Researcher: The target is a bacterial redoxin domain-containing protein.

Target sequence: MASHSDTSRLAIDFQATDLQGKIFKAVSLKGKTVLLDFWAVWCGPCIAAFPTLKKLNHDLKDRNFEVVGVAVFSGVHEDVRKFVEKYQLDYKIVVGDENLAERFGVIGFPTYFLIDPDGEVRKTYVGEAKTLYAKVKQEVSKLTPKKSRK

Starting minibinder: SESRREIVKRFLKRVRKLLRALAKNGDGDDDDDTAAAARKFFFYVNNVNEDSLEPILKFLKYILRQLLQ

Here is the predicted structure of the unmutated complex.
């Protein structure tokens, strides 16, 4: 993987904006296991996956894990915000532009990237709504130990 | 003989026409082949309306640009 002149930058070395248009620097996610969900408001399979994503975000909380939805090709921030409210998405949502989708090689929706605590992509899932929960849960347990309970 | 870019432009023009037809026509009262084809082609796309038309077209342009490389 490591190379001299073309060393990959971290997958989380990007910026987007939150739902209010404020800059979100993805390097702030370093140290966490993150599932990036590239989605669009007009994408039926993306919507169908929302319950699974909410469940993953809830169930894996003790694994230093977070779902981050990256809305692209979805209009302006207000359009995305209305959609987040309608479906009661309770995990982080940011708005990305076309260049961000291109950087990740996104050519269909939904596309998921599982990112480890060092900021590197470990797994990519494309349109796998039925098996997503099991696959992500399995990989997260490999990448991060559970937090201690009281 | 026709360049790949011109083929893509012609395709996008037809897709825009189909999406406009779908956005204008109500549910179930249109027997126009164009509108019927648009609904069938975009069966899996939710929220095809005035608010989603342009975002969808931007995505299709992006996809076609990726294919032209």
């Amino acid at each position: 993987m490591a190379s001299h002149s073309d060393t990959s930058r971290l997958a989380i070395d990007f910026q987007a904006t939150d739902l209010q248009g404020k800059i979100f620097k993805a390097v702030s996610l370093k140290g966490k296991t993150v599932l990036l969900d590239f989605w669009a408001v007009w994408c039926g399979p993306c919507i169908a996956a929302f319950p699974t994503l909410k469940k993953l975000n809830h169930d894996l909380k003790d694994r230093n894990f977070e779902v981050v939805g990256v809305a692209v090709f979805s209009g302006v921030h207000e359009d995305v915000r209305k959609f987040v409210e309608k479906y009661q998405l309770d995990y982080k949502i940011v708005v990305g532009d076309e260049n961000l989708a291109e950087r990740f090689g996104v050519i269909g929706f939904p596309t998921y990237f599982l990112i480890d605590p060092d900021g590197e992509v470990r797994k990519t899932y494309v349109g796998e709504a039925k098996t997503l929960y099991a696959k992500v849960k399995q990989e997260v347990s490999k990448l991060t130990p559970k937090k201690s309970r009281k | 003989s026709e360049s790949r870019r011109e083929i893509v432009k012609r395709f996008l023009k037809r897709v825009r026409k189909l999406l406009r037809a779908l956005a204008k026509n109500g549910d179930g009262d249109d027997d126009d082949d164009t509108a019927a084809a648009a609904r069938k082609f975009f069966f899996y796309v939710n929220n095809v309306n005035e608010d989603s038309l342009e975002p969808i077209l931007k995505f299709l342009k992006y996809i076609l640009r990726q294919l032209l490389q």

Modeller: All structures and binding effects here are computed predictions, not experimental measurements.

Researcher: What do Ile56→Met and Phe59→Leu do to the binder?

Modeller: This candidate is predicted to bind worse. Both original residues, on helix 3, touch target Trp42, and Phe59 also meets target Phe73 and Phe109. Losing that aromatic fit may matter, but no reliable bound structure emerges.

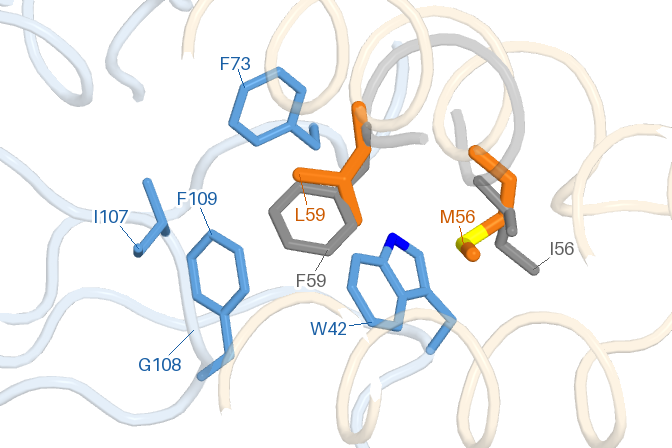
Phe59→Leu and Ile56→Met near target Trp42, Phe73 and Phe109, with old side chains gray, new ones orange and target residues blue. Here and below, any dashes link polar atoms that lie close in one sampled model; some don't hold up in repeat predictions, and the text doesn't count them.

Researcher: And Asn46→Gly with Arg65→Lys?

Modeller: Predicted binding is about the same. Glycine keeps helix 2's backbone hydrogen bond to target Trp42, which needs no side chain. Lysine, on helix 3, retains the salt bridge to target Glu98 but loses Glu102. The starting design remains the current lead.

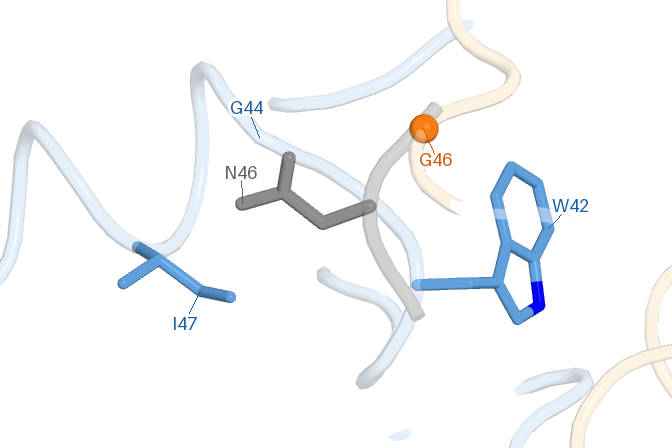
Asn46→Gly beside target Trp42.

Researcher: What about Ile63→Asp and Gln66→Trp?

Modeller: The pair is predicted to bind worse, with no dependable placement. On helix 3, Ile63 originally rests against target Ile107, which Gln66 only grazes. A charge may suit that hydrophobic spot poorly, though tryptophan's bulk could also contribute.

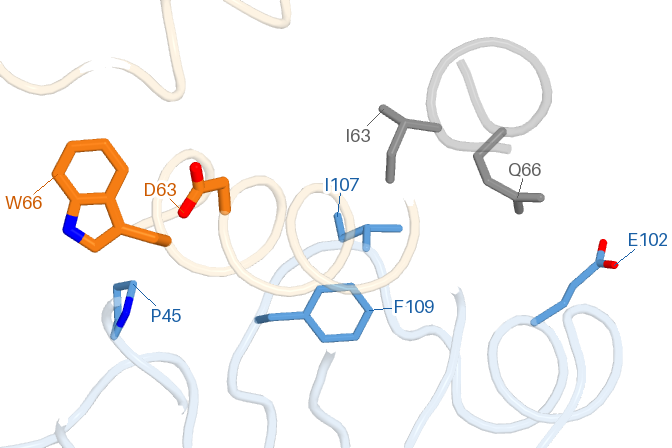
Gln66→Trp and Ile63→Asp overlaid on the earlier pose, near target Glu102 and Ile107.

Researcher: Asn46→Trp with Phe59→Leu?

Modeller: Binding is predicted to be worse, and the new contacts are uncertain. Leucine removes the ring from the target's aromatic patch, while tryptophan might crowd the backbone contact with target Trp42.

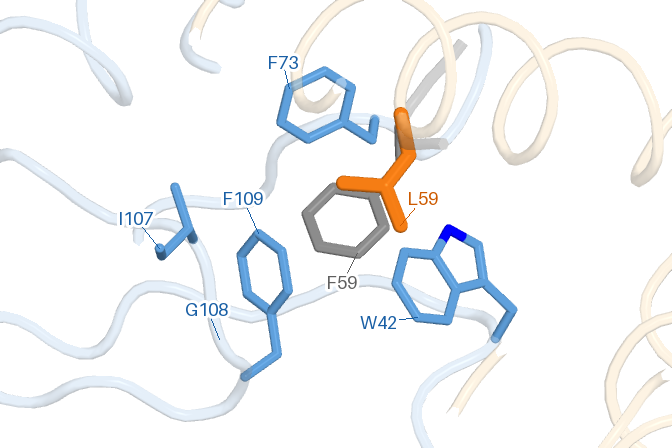
Phe59→Leu near target Trp42, Phe73 and Phe109.

Researcher: How about Phe11→Leu and Phe43→Glu?

Modeller: This candidate is predicted to bind far better and becomes the current lead. Neither position, on helices 1 and 2 respectively, consistently touches the target before or after. Binder Phe41 now meets target Trp42, perhaps through helix repacking, but direct contacts at the mutated sites don't explain the gain.

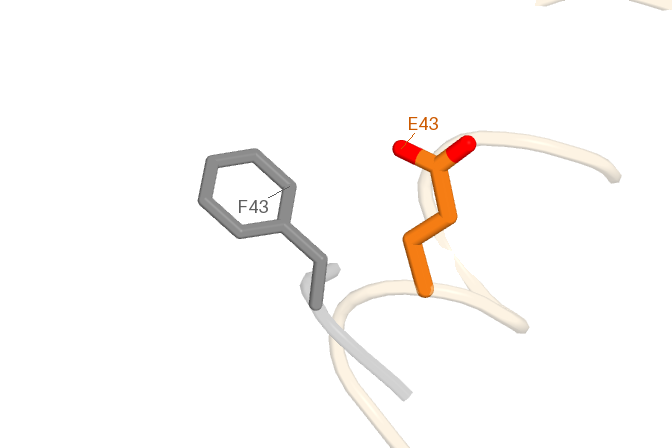
Phe43→Glu, with no target residue close enough to show.

Researcher: Asn25→Ala with Gln66→Val?

Modeller: Worse binding is predicted. Loop position 25 stays off the interface. Gln66 lies against target Glu102 and Ile107 in the current lead, whereas the shorter valine reaches only Glu102. Binder Phe41 and Tyr44 also lose target Trp42, which may contribute.

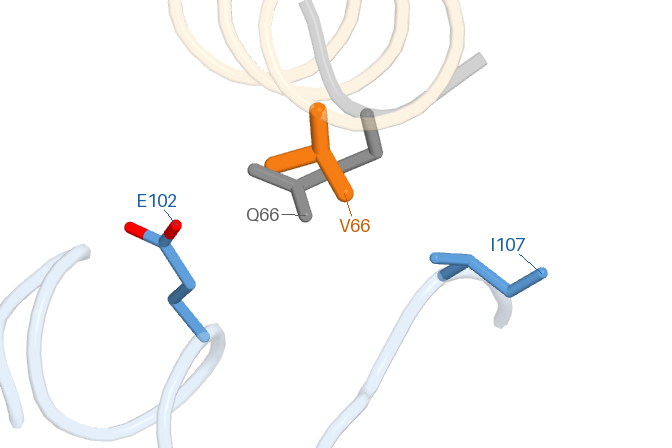
Gln66→Val near target Glu102 and Ile107.

Researcher: What happens with Phe59→Tyr and Gln66→Tyr?

Modeller: The candidate is predicted to bind far worse. Tyr59 keeps the ring's contacts and adds a hydrogen bond to target Ile107's backbone. However, position 66 disengages, and binder Tyr62 loses its bond to target Ala101's backbone. Those losses may outweigh the addition.

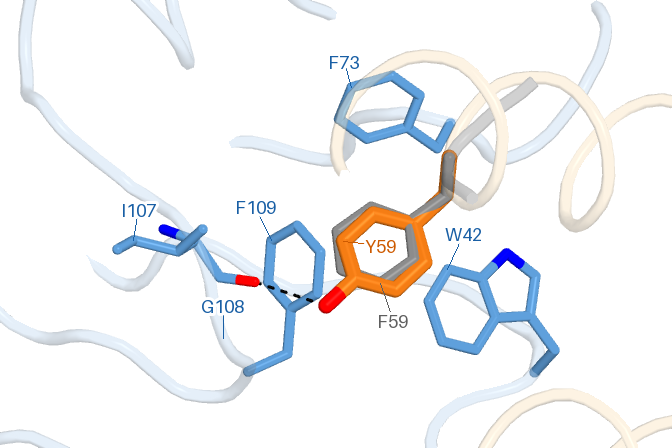
Phe59→Tyr among target Trp42, Phe73, Ile107 and Phe109.

Researcher: Phe41→Gln, Phe59→Lys and Arg65→Ile together?

Modeller: Predicted binding is far worse, without a trustworthy pose. The rings against target Trp42 become polar or charged side chains, and isoleucine cannot replace arginine's salt bridges to target Glu98 and Glu102. Any of these could be responsible.

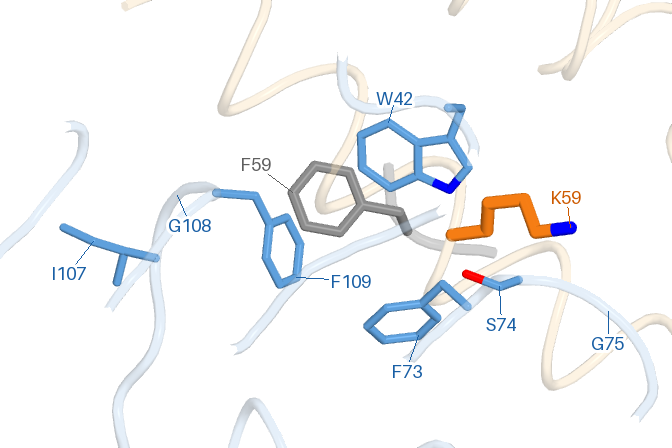
Phe59→Lys near target Trp42, Phe73 and Phe109.

Researcher: And Ile56→Tyr with Phe59→Met?

Modeller: That pair is also predicted to bind far worse, and its placement is unresolved. Tyrosine may be too large for isoleucine's place against target Trp42, while methionine lacks the flat face Phe59 offers the aromatic patch.

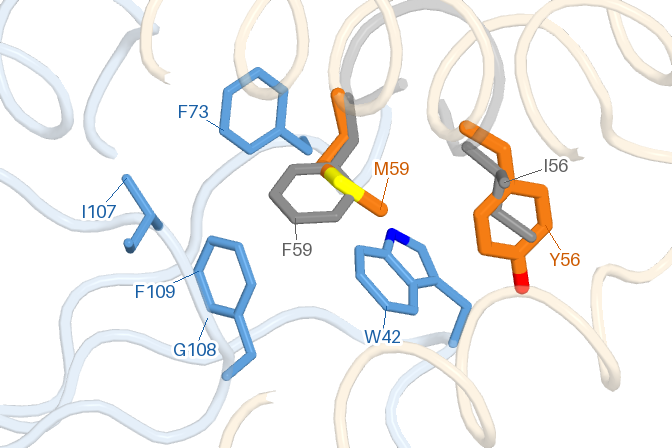
Phe59→Met and Ile56→Tyr near target Trp42, Phe73 and Phe109.

Researcher: What of Pro55→Thr and Lys58→Pro?

Modeller: Far worse binding is expected, with no convincing complex. In the current lead, Pro55 touches target Ser74 and Lys58 just brushes target Phe73. Proline lacks a backbone amide hydrogen, so placing it deeper into helix 3 could distort that helix.

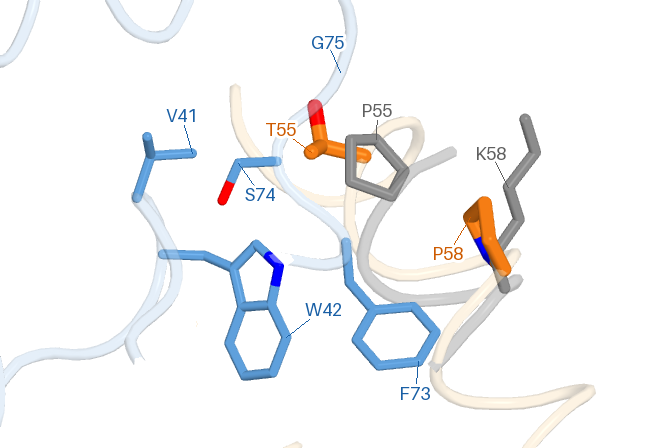
Pro55→Thr and Lys58→Pro near target Phe73 and Ser74.

Researcher: Lys58→Ile, Phe59→Ile and Tyr62→Trp?

Modeller: This candidate is predicted to bind far worse and cannot be placed reliably. Tyr62 normally sits against target Phe73 and hydrogen-bonds to the backbone of target Ala101, Glu102 and Val106. Tryptophan probably cannot reproduce that fit, though the isoleucines may share the blame.

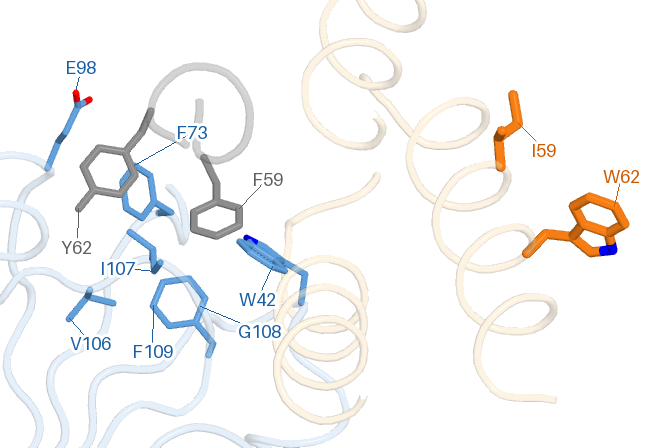
Tyr62→Trp and Phe59→Ile overlaid on the earlier pose, near target Trp42, Phe73 and Val106.

Researcher: How do Lys40→Asn and Ser52→Thr fare?

Modeller: Predicted binding is better, making this the current lead. Position 40, on helix 2, has no lasting target contact either way. On helix 3, Ser52 only skims target Trp42, whereas threonine settles against it. Its extra methyl plausibly helps, although the mutations are not separated.

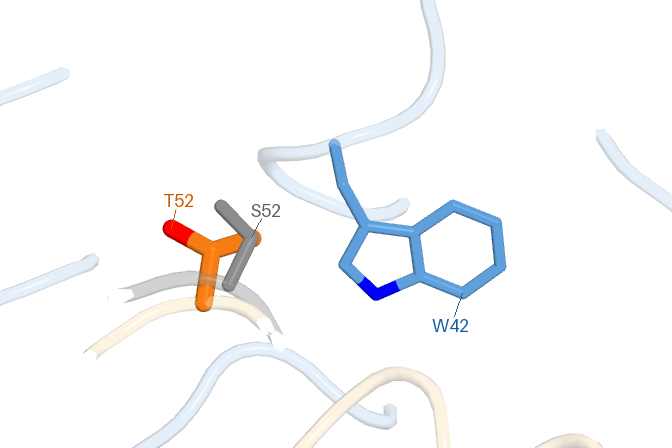
Ser52→Thr beside target Trp42.

Researcher: Asn46→Ala with Phe59→Tyr?

Modeller: The pair is predicted to bind worse. Position 46 is by now off the interface, with either residue. Tyr59 again bonds to target Ile107's backbone, but loses packing against that residue, and the binder shifts. Accommodating the hydroxyl may cost more than it returns.

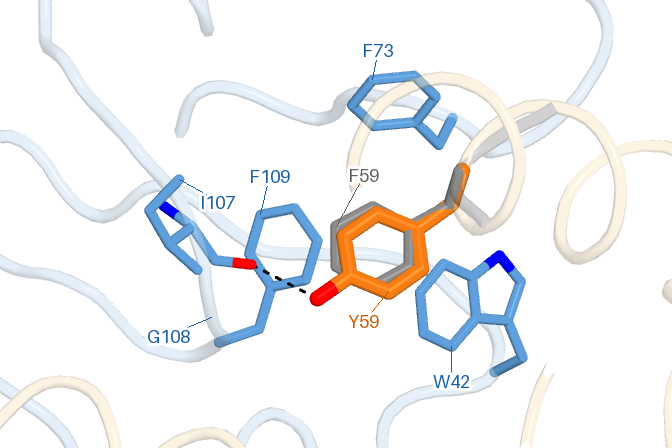
Phe59→Tyr near target Trp42, Phe73 and Ile107.

Researcher: What about Phe41→Tyr, Pro55→Arg and Tyr62→Glu?

Modeller: Modelled binding is far worse, leaving no credible pose. The original residues touch target Trp42, Ser74 and Phe73, respectively. Glutamate removes Tyr62's ring and may also be repelled by target Glu98 and Glu102.

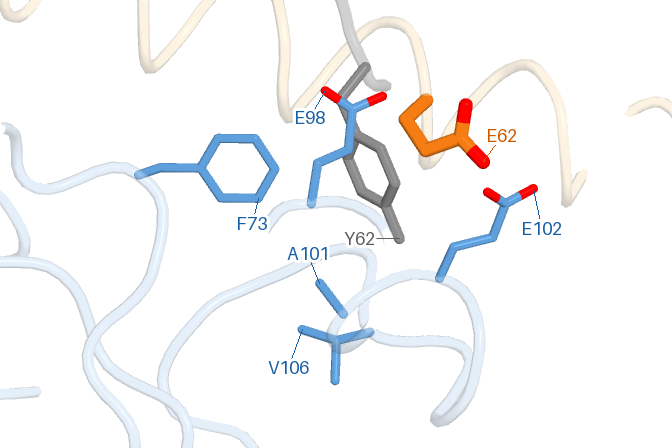
Tyr62→Glu overlaid on the earlier pose, near target Phe73, Glu98 and Glu102.

Researcher: Phe41→Ala, Ile56→Val and Ile63→Leu?

Modeller: This candidate is predicted to bind worse. Val56 still touches target Trp42, and Leu63 target Ile107, but Ala41 no longer reaches Trp42. That lost cover is a plausible cause, despite binder Tyr44 gaining target Cys43 and Pro45.

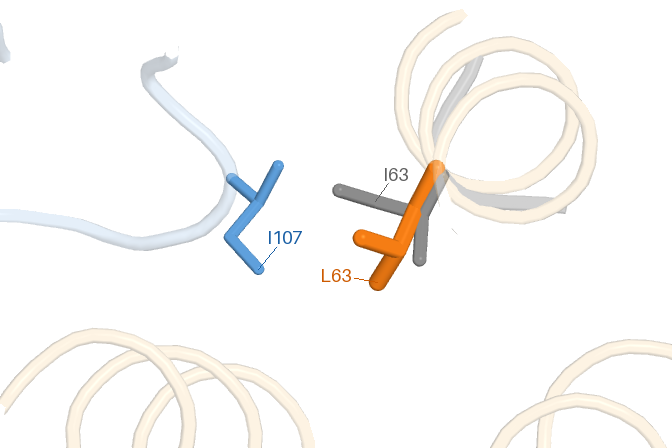
Ile63→Leu beside target Ile107.

Researcher: And Phe59→Leu with Gln66→Glu?

Modeller: The prediction is far worse binding. Leucine keeps the aromatic neighbours but loses target Ile107, and the binder moves. Glu66 brings a negative charge close to target Glu102, so repulsion may compound looser packing.

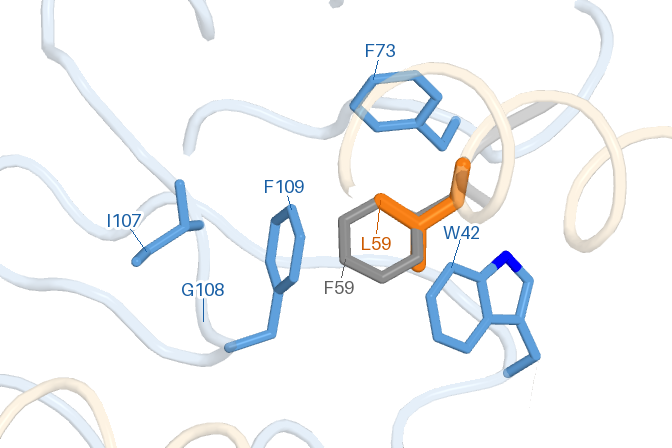
Phe59→Leu near target Trp42, Phe73, Ile107 and Phe109.

Researcher: Pro55→Tyr and Tyr62→Asn?

Modeller: That candidate is predicted to bind worse. It adopts a different pose, with Tyr55 against target Glu98 and Asn99 instead of Ser74. Asn62 merely grazes target Ile107, apparently too short to replace tyrosine's packing and hydrogen bonds.

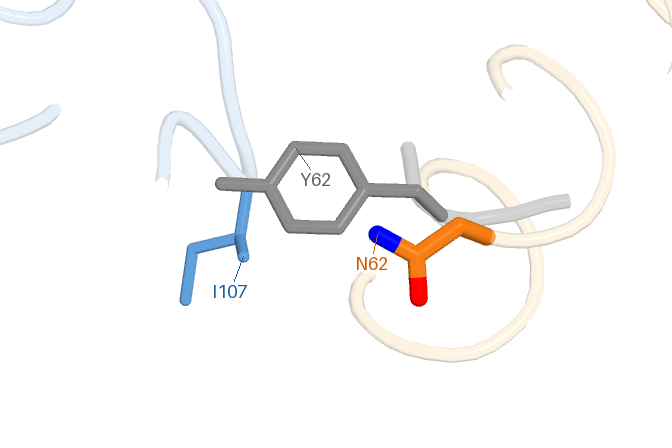
Tyr62→Asn near target Ile107, with the old binder overlaid on the new pose.

Researcher: What do Asp30→Asn, Pro55→Leu and Gln66→Val do?

Modeller: Together they give better predicted binding and become part of the current lead. Leu55 keeps target Ser74 and adds Trp42 and Phe73, plausibly filling out the hydrophobic interface. Binder Arg65 regains a salt bridge to target Glu102, while loop position 30 stays uninvolved. Val66 again loses target Ile107; it appears in both better and worse candidates, so its own effect is unclear.

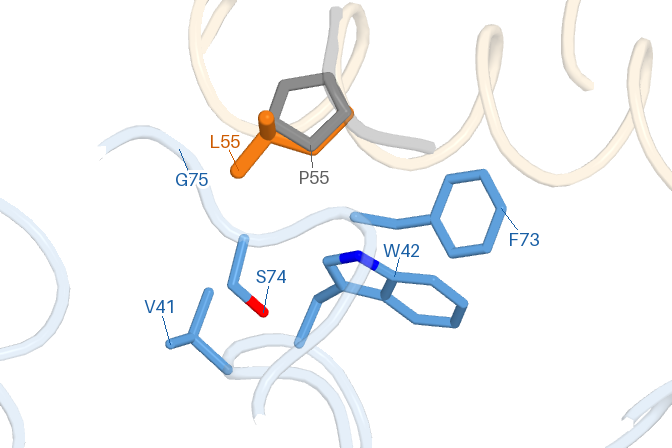
Pro55→Leu near target Trp42, Phe73 and Ser74.

Researcher: Leu55→Thr with Ile56→Met?

Modeller: Binding is predicted to be worse. Met56 keeps contact with target Trp42. Thr55 hydrogen-bonds to target Trp42 and the Phe73 backbone but gives up leucine's packing against Trp42, suggesting that nonpolar cover is worth more here.

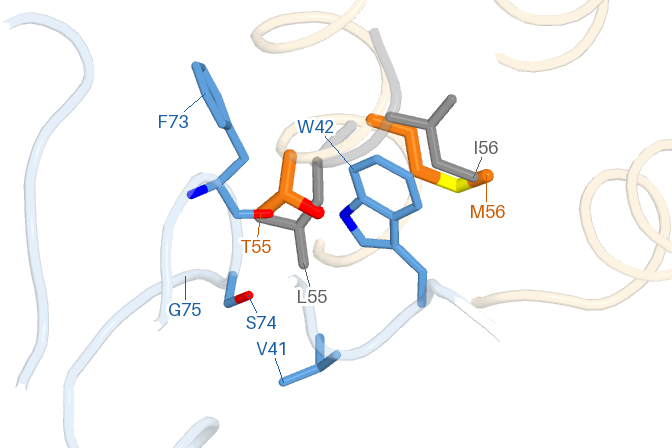
Leu55→Thr and Ile56→Met near target Trp42, Phe73 and Ser74.

Researcher: Which design is best overall?

Modeller: The one carrying Phe11→Leu, Asp30→Asn, Lys40→Asn, Phe43→Glu, Ser52→Thr, Pro55→Leu and Gln66→Val. It is predicted to bind far better than the start, with a confidently modelled interface.

Final sequence: SESRREIVKRLLKRVRKLLRALAKNGDGDNDDDTAAAARNFFEYVNNVNEDTLELILKFLKYILRVLLQ

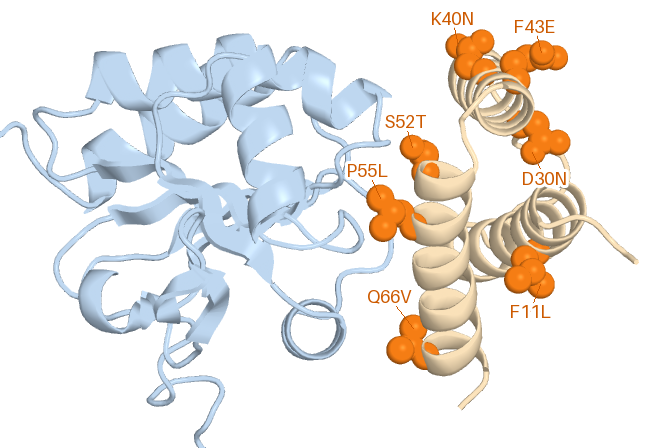
The final complex, with the target pale blue, the binder pale orange and mutated side chains as orange spheres.

Researcher: What does this target want from a binder?

Modeller: The predictions favor nonpolar cover around target Trp42, supplied by the binder's aromatic Phe41 and Tyr44, Thr52, and aliphatic Leu55 and Ile56. They favor phenylalanine at binder position 59, amid target Trp42, Phe73, Ile107 and Phe109, and tyrosine at 62 for packing and hydrogen bonds to the target backbone. Binder position 63 suits a hydrophobic residue against target Ile107, and 65 a positive charge facing target Glu98 and Glu102.

They disfavor charges in the hydrophobic patch, acids beside those glutamates, proline deeper in helix 3, and trading packing for hydrogen bonds. Positions outside the interface can matter too. Because every candidate combines mutations, these single-position preferences remain inferences.